Student: The target is the biotinylated protein TB7.3 from Mycobacterium tuberculosis: AEDVRAEIVASVLEVVVNEGDQIDKGDVVVLLESMKMEIPVLAEAAGTVSKVAVSVGDVIQAGDLIAVIS

The starting antibody Fv is: VH: QVQLVQSGAEVKKPGASVKVSCKGSGYTFNNLSIHWVRQAPGQRLEWIGEIDPQNGETKYNQKFKGRVTLTVDISASTAYMELSSLRSEDTAVYYCARESKRGGTRAADIWGQGTLVTVSS VL: DVVMTQSPLSLPVTPGEPASISCRSSQSLLNSNGRNSLNWYLQKPGQSPQLLIYGASNRFSGVPDRFSGSGSGTDFTLKISRVEAEDVGVYYCMQKDYDSATFGQGTKVEIK

Backbone model:
């Protein structure tokens, strides 16, 4: 299982995954924006997306949960 | 703005080499692979290869293996494609493209503007 | 090698009418995860290709909903529900596996 968490303050540009999706290592989970820079957040392990904790337009903090992969 | 900006057009003689650059901006360059694709006049798109900027790992279309080298300069956010032993058949527009892997599907979501390489004797 | 075959290769259309493009692969593109490794691109005149559909049926961000993809395994279809002038160009299907990628021949869509 993997908790996907923000590493910096950012806004959510796009949520690429849905709950129930099968994903592979390296799949894009969300696109974040910080200081006009797009930051793709990638899955570090394969699995099923069991939770999506963010929505487009959210401003999130370092450590905030983005998604859970089981 | 996320973009890939490629180096300018090249005219080469048969037997020479060409090196095309592809500078990424507006995103974390290391995160996503870069693909190279070419299109000869009036022909379909043809995949050349890909490079993972994080570790430098490459894969090549077997048609080009031995003549193509893909590299990356992470500090400059720039990928390079070098094609050696050029022939007239290598005349084409060469594109770089960023891979976005979504739902296990690998797709090129951002493309450079293309670089015309003309090989003529 | 996976061979990708498109039909038709040329598709003149009247604005406002639907268009349909077929793509067939010589091998199944259905992965063990139930997903198809098939993408659609549009290359407008004088421009670089742009992504329309990934994974056979998923519309890429910003792509108008008049574009839709369907199919699985070896047979895939791109549909444009009402063609607009800006939709002219060459449409390519593309497969990507671990070692290679292959494009179809392209389907040139033009306004009559």
């Amino acid at each position: 299982a993997e908790d996907v968490r923000a590493e910096i303050v950012a806004s959510v540009l796009e949520v690429v995954v849905n709950e129930g999706d099968q994903i592979d290592k390296g799949d894009v989970v969300v696109l974040l924006e910080s200081m006009k820079m797009e930051i793709p957040v990638l899955a570090e392990a394969a699995g099923t997306v069991s939770k999506v904790a963010v929505s487009v337009g959210d401003v999130i903090q370092a450590g905030d949960l983005i998604a859970v992969i089981s | 703005q996320v973009q890939l900006v490629q180096s300018g057009a090249e005219v080469k003689k048969p037997g020479a080499s060409v090196k095309v650059s592809c500078k990424g901006s507006g995103y974390t360059f290391n995160n996503l692979s870069i693909h190279w694709v070419r299109q000869a006049p009036g022909q379909r798109l043809e995949w050349i290869g890909e490079i993972d900027p994080q570790n430098g790992e490459t894969k090549y279309n077997q048609k080009f293996k031995g003549r193509v080298t893909l590299t990356v300069d992470i500090s400059a956010s720039t990928a390079y494609m070098e094609l050696s032993s050029l022939r007239s058949e290598d005349t084409a527009v060469y594109y770089c493209a960023r891979e976005s892997k979504r739902g296990g599907t690998r797709a090129a979501d951002i493309w450079g503007q293309g670089t015309l390489v003309t090989v003529s004797s | 090698d996976v061979v990708m075959t498109q039909s038709p290769l040329s598709l003149p259309v009247t604005p406002g009418e639907p268009a349909s493009i077929s793509c067939r692969s010589s091998q199944s593109l259905l992965n063990s995860n139930g997903r198809n490794s098939l993408n659609w691109y549009l290359q407008k005149p004088g421009q670089s290709p742009q992504l329309l559909i990934y994974g056979a049926s998923n519309r890429f961000s910003g792509v108008p909903d008049r574009f839709s993809g369907s199919g699985s395994g070896t047979d895939f279809t791109l549909k444009i529900s009402r063609v607009e002038a800006e939709d002219v160009g060459v449409y390519y299907c593309m497969q990507k596996d671990y070692d290679s990628a292959t494009f179809g021949q392209g389907t040139k869509v033009e306004i009559k």

Tutor: All the structures and outcomes here are computed predictions, judged at the binding interface rather than measured.

Student: The first design is HC G26→H, numbering sequentially along the heavy (HC) and light (LC) chains. The glycine makes a backbone-to-backbone hydrogen bond with target E38. Tell me whether the variant gains or loses predicted affinity.

Tutor: Neither; predicted affinity is about unchanged. Histidine keeps that bond, which needs no particular side chain, and adds no contact of its own. Elsewhere, LC N33 gains a hydrogen bond to target D24. The starting Fv remains the parent sequence, the best design so far.

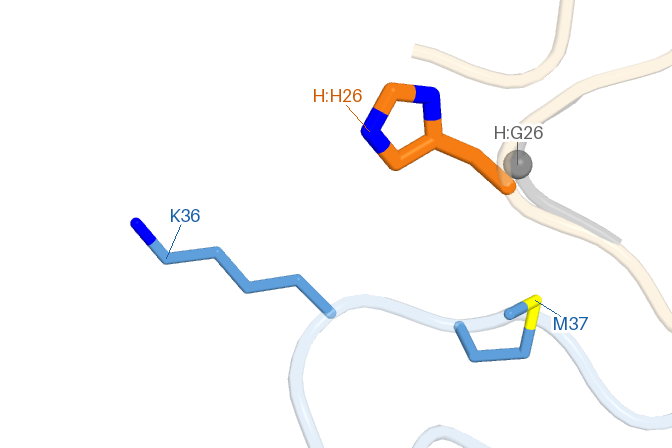
HC G26→H, with the old residue in gray, the new one in orange, and target K36 and M37 in blue. Each close-up shows one of several predicted models, with close polar atoms joined by dashes; only those that persist from model to model count as bonds in the text.

Student: HC R102 forms a salt bridge with target E14 and rests against V16, while LC R35 hydrogen-bonds to the backbone of target Q22. True or false: HC R102→N + LC R35→L weakens predicted binding.

Tutor: True, it becomes far weaker in the prediction, and the pair is dropped. The Fv cannot be placed reliably. Losing two arginines probably costs attraction to this acidic surface, but their effects can't be separated here.

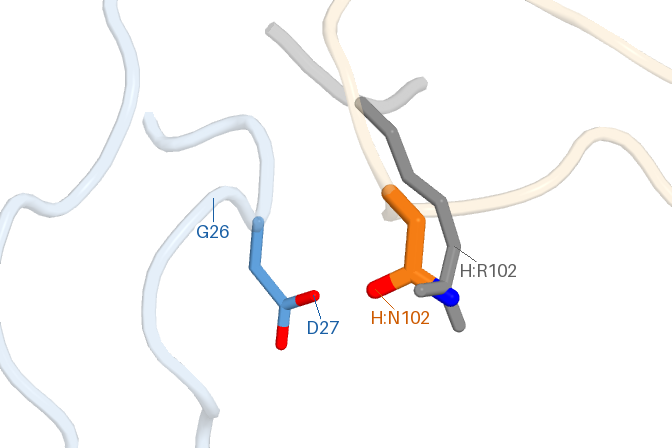
HC R102→N near target G26 and D27, with the old binder laid onto the new pose.

Student: HC G103 only grazes target Q22 and D27. Is HC G103→K predicted to bind more strongly or more weakly than the parent sequence?

Tutor: More weakly, with an uncertain modelled pose, so glycine stays. No contacts explain this, though another positive charge beside HC K101 and R102 might unsettle the loop.

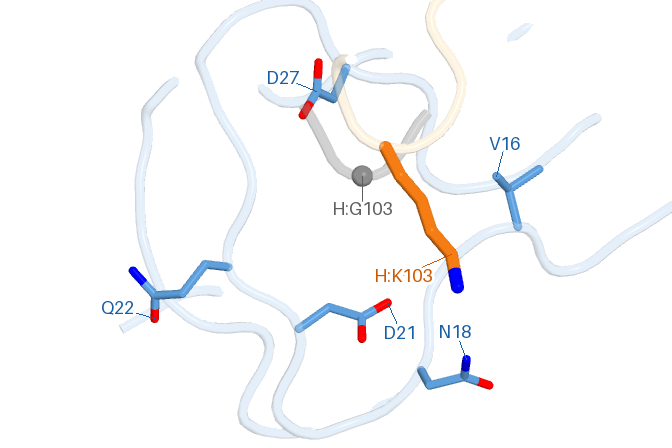
HC G103→K with target V16, N18, D21, Q22 and D27.

Student: LC R35→M alone replaces the arginine that bonds to target Q22's backbone. Does it improve predicted recognition?

Tutor: No, predicted recognition worsens greatly, with no dependable pose. Arginine stays. Both hydrophobic replacements appear in poor designs, suggesting that its charge or hydrogen bonding matters.

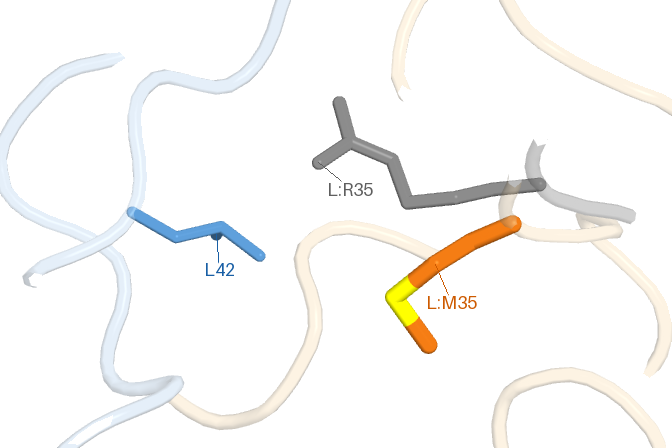
LC R35→M near target L42, with the old binder laid onto the new pose.

Student: HC N31 hydrogen-bonds to the backbone of target P40, and HC G103 brushes target Q22 and D27. Does HC N31→S + HC G103→L gain or lose predicted affinity?

Tutor: Neither; computed affinity holds about level, and the parent sequence stands. Serine sits against P40 without the bond, and leucine skims target V16, V17, D21, I23 and D27. LC N33 and R35 gain contacts while HC K101 loses its hold on target K25 and D27, so the changes may cancel.

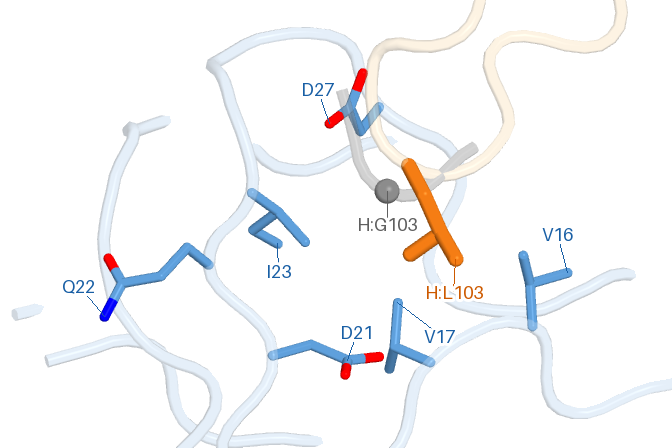
HC G103→L with target V16, V17, D21, Q22, I23 and D27.

Student: Back to HC G26 and its backbone bond with target E38. True or false: HC G26→M makes a weaker predicted binder.

Tutor: False, it is predicted to be stronger, and this becomes the parent sequence. Methionine preserves the bond and also lies against target K36. Its flexible, nonpolar side chain probably suits the hydrocarbon stretch of that lysine, a contact histidine doesn't make.

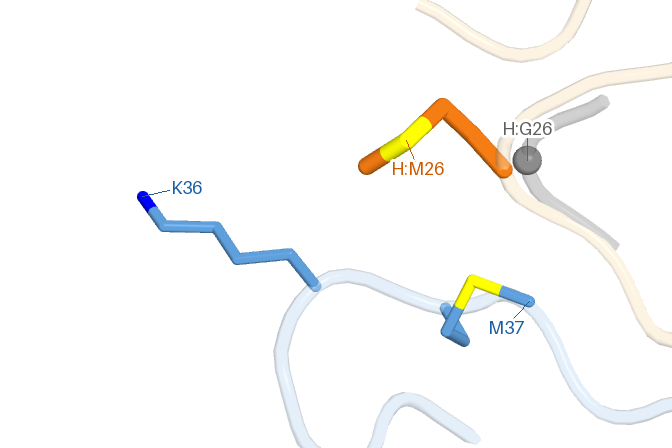
HC G26→M beside target K36 and M37.

Student: HC M26 now touches target K36 and E38, while LC K96 has no consistent target contact. Is HC M26→G + LC K96→L stronger or weaker in the prediction?

Tutor: It is predicted to be weaker, so neither mutation is kept. The E38 bond survives, but the K36 contact goes, as does a backbone bond from HC G103 to target D27. LC N33 and R35 pick up target Q22 and D21, respectively. Undoing the helpful methionine could explain the decline; the LC mutation's share is unknown.

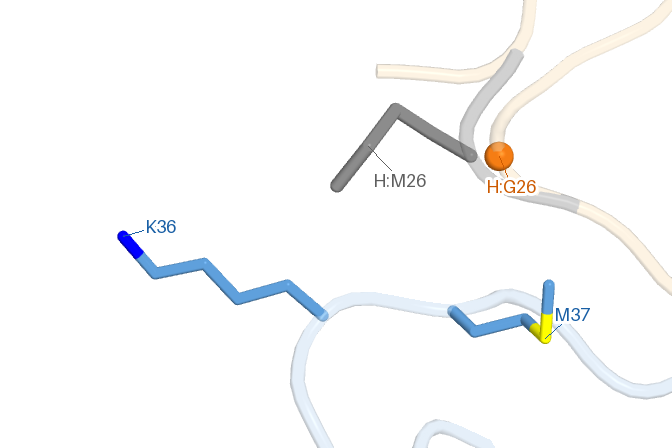
HC M26→G beside target K36 and M37.

Student: HC G104 hydrogen-bonds through its backbone to target D27. Does HC G104→S confer better predicted recognition?

Tutor: No, modelled recognition is far worse, and the design is set aside. The pose is too uncertain to explain why; perhaps the loop, as it stands, accommodates a side chain here poorly.

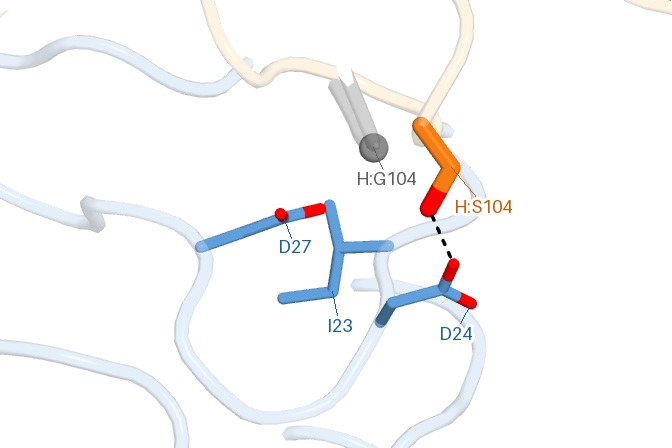
HC G104→S with target I23, D24 and D27.

Student: In this parent sequence, HC G103 also has a backbone bond to target D27. Tell me whether HC G103→N gains or loses predicted affinity.

Tutor: Neither; expected affinity is much the same, so glycine remains. Asparagine trades that bond for glancing contact with target D21, Q22 and D27. HC K101 gains a salt bridge to target D24, which may compensate.

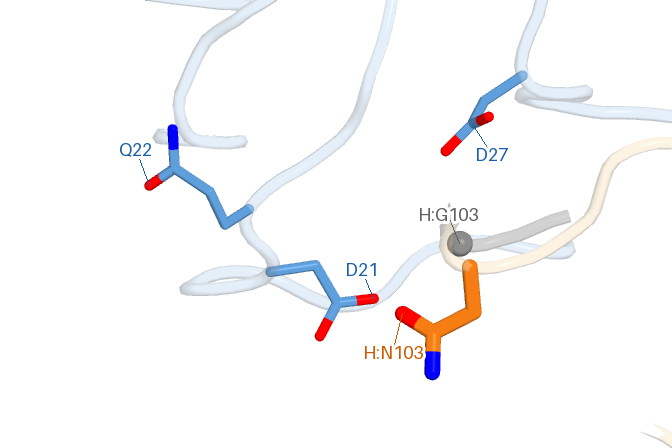
HC G103→N with target D21, Q22 and D27.

Student: HC E99 makes no lasting contact with the target. True or false: HC E99→Q weakens predicted binding.

Tutor: True, predicted binding is much weaker, with no reliable pose, and glutamate stays. Target contacts don't explain it. The negative charge may help organize the otherwise basic CDR-H3 loop from within the antibody.

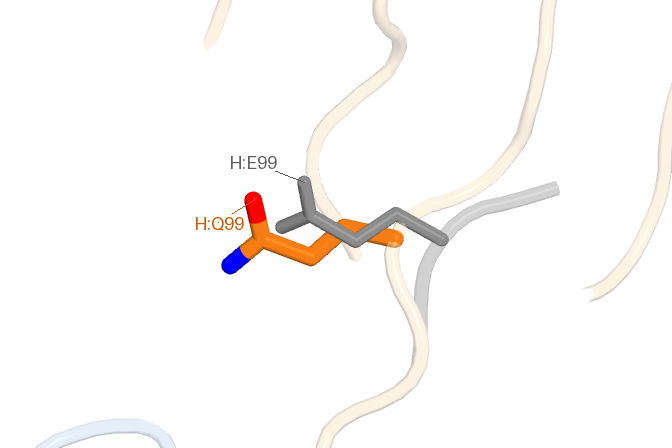
HC E99→Q, with no target residue close enough to be drawn.

Student: HC T28 pairs its backbone with target E38 and leans on I39; HC G104 bonds to target D27. Is HC T28→P + HC G104→S a stronger or weaker predicted binder than the parent sequence?

Tutor: Far weaker in the prediction, without a trustworthy pose, so it is discarded. The serine alone already causes a large drop, so this says little about proline.

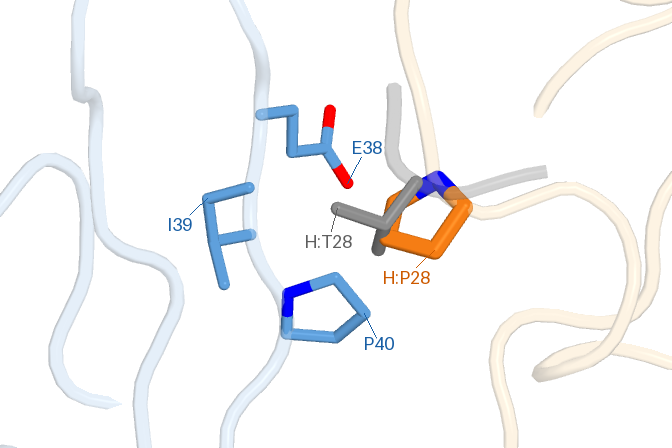
HC T28→P with target E38, I39 and P40.

Student: HC S100 just reaches target V28, and HC G104 has its backbone bond to target D27. Does HC S100→M + HC G104→S improve predicted recognition?

Tutor: Yes, predicted recognition improves, and both mutations join the parent sequence. Methionine nestles against target V28 and L31. Serine keeps the backbone bond and adds hydrogen bonds to target D24 and D27, although HC G103 loses its bond to D27. Since serine fares badly without it, methionine may anchor the loop on that hydrophobic patch so that the hydroxyl fits. No design shows what methionine does alone.

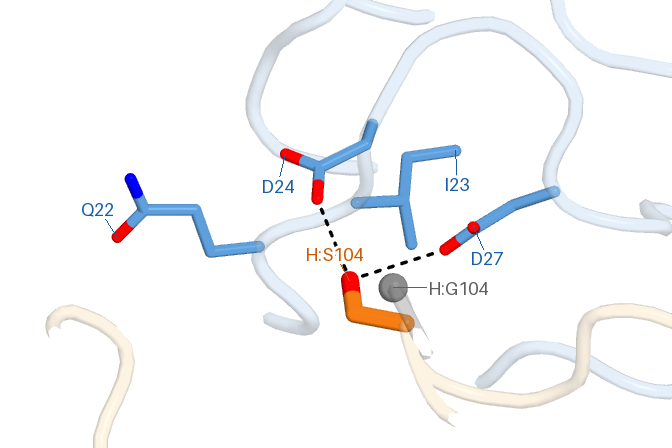
HC G104→S with target Q22, I23, D24 and D27.

Student: HC N31 still hydrogen-bonds to target P40's backbone. Does HC N31→I gain or lose predicted affinity?

Tutor: It gains predicted affinity and is carried forward. Isoleucine gives up the bond but fits against target P40 and L42. Covering these nonpolar side chains is probably worth more than a hydrogen bond that water can replace.

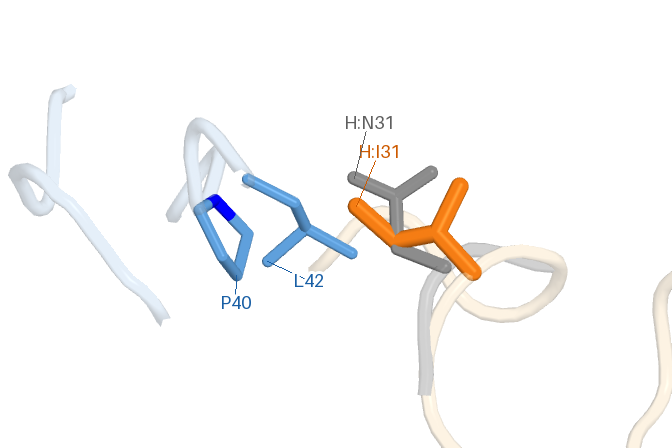
HC N31→I beside target P40 and L42.

Student: HC T28 retains its backbone bond with target E38 and its contact with I39. True or false: HC T28→P alone weakens predicted binding.

Tutor: False; predicted binding barely shifts, and threonine stays. Proline has no backbone NH, and the E38 bond disappears, but its ring meets target I39 and P40. That may offset both the bond and the contacts lost from HC Y27, I31 and K101 to target E38, L42 and D24, respectively.

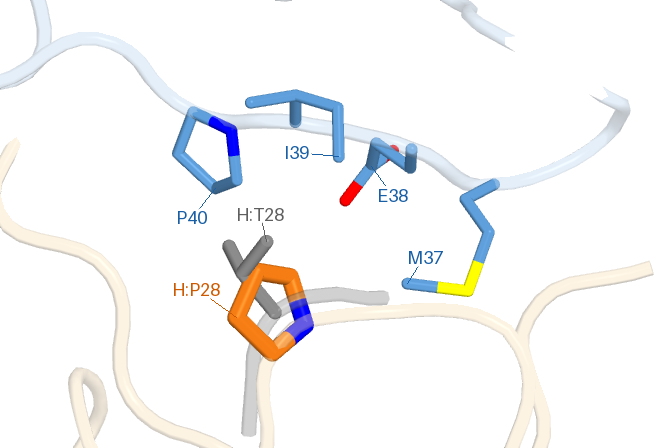
HC T28→P with target M37, E38, I39 and P40.

Student: HC S104 hydrogen-bonds to target D24 and D27. Is HC S104→K expected to be stronger or weaker than the parent sequence?

Tutor: It is expected to be much weaker, so serine is retained. Lysine keeps the backbone bond to D27, touches target I23 and forms a salt bridge with D24, while LC N33 and R35 gain contacts. But serine's side-chain bonds vanish, and HC K101 loses its links to target D24 and K25. The long newcomer probably competes with HC K101 for the same acid.

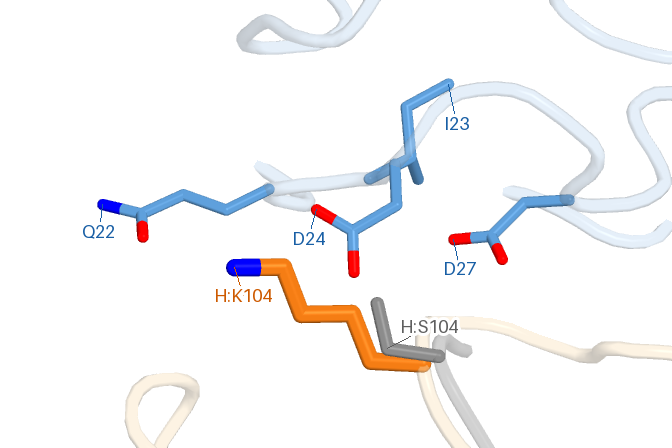
HC S104→K with target Q22, I23, D24 and D27.

Student: HC M26 contacts target K36 and E38, and HC Y27 also rests on E38. Does HC M26→S + HC Y27→H confer improved predicted recognition?

Tutor: No, computed recognition worsens sharply, no convincing pose emerges, and the parent sequence is unchanged. Smaller, more polar residues probably cover this stretch less well, though neither mutation can be singled out.

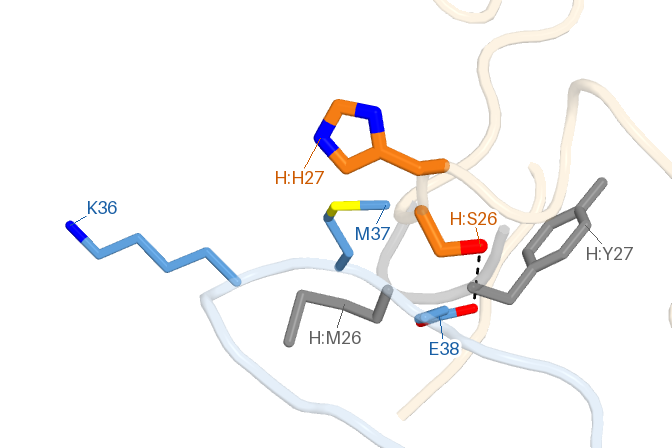
HC M26→S + HC Y27→H near target K36, M37 and E38, with the old binder laid onto the new pose.

Student: Which design comes out best overall?

Tutor: The one carrying HC G26→M + HC N31→I + HC S100→M + HC G104→S. It is predicted to bind far better than the start, with moderate confidence in its modelled interface.

Its sequence is: VH: QVQLVQSGAEVKKPGASVKVSCKGSMYTFNILSIHWVRQAPGQRLEWIGEIDPQNGETKYNQKFKGRVTLTVDISASTAYMELSSLRSEDTAVYYCAREMKRGSTRAADIWGQGTLVTVSS VL: DVVMTQSPLSLPVTPGEPASISCRSSQSLLNSNGRNSLNWYLQKPGQSPQLLIYGASNRFSGVPDRFSGSGSGTDFTLKISRVEAEDVGVYYCMQKDYDSATFGQGTKVEIK

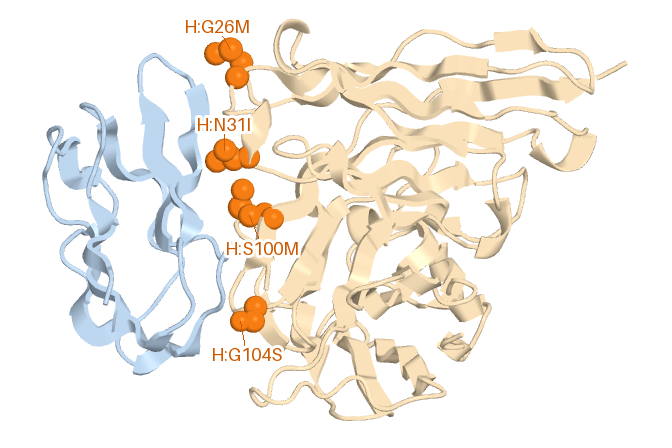
The final complex, with the target in pale blue, the binder in pale orange and the mutated side chains as orange spheres.

Student: What does this target want from a binder?

Tutor: The predictions favor an interface carried by the heavy chain, with hydrophobic side chains at HC 26 against target K36, HC 31 against target P40 and L42, and HC 100 against target V28, L31 and P40. HC Y27 and L32 add packing, while the backbones of HC M26 and T28 pair with target E38.

They also favor basic partners for the target's acids: HC R98 for E38, HC R102 for E14, and HC K101 for D24 and D27. A small hydroxyl at HC 104 suits those aspartates, but is favored only alongside HC M100.

They disfavor extra lysines at HC 103 or 104, despite the nearby acids, and smaller polar residues at HC 26 and 27 together. Finally, they favor keeping HC E99 and LC R35, even though neither makes a steady target contact in the final model.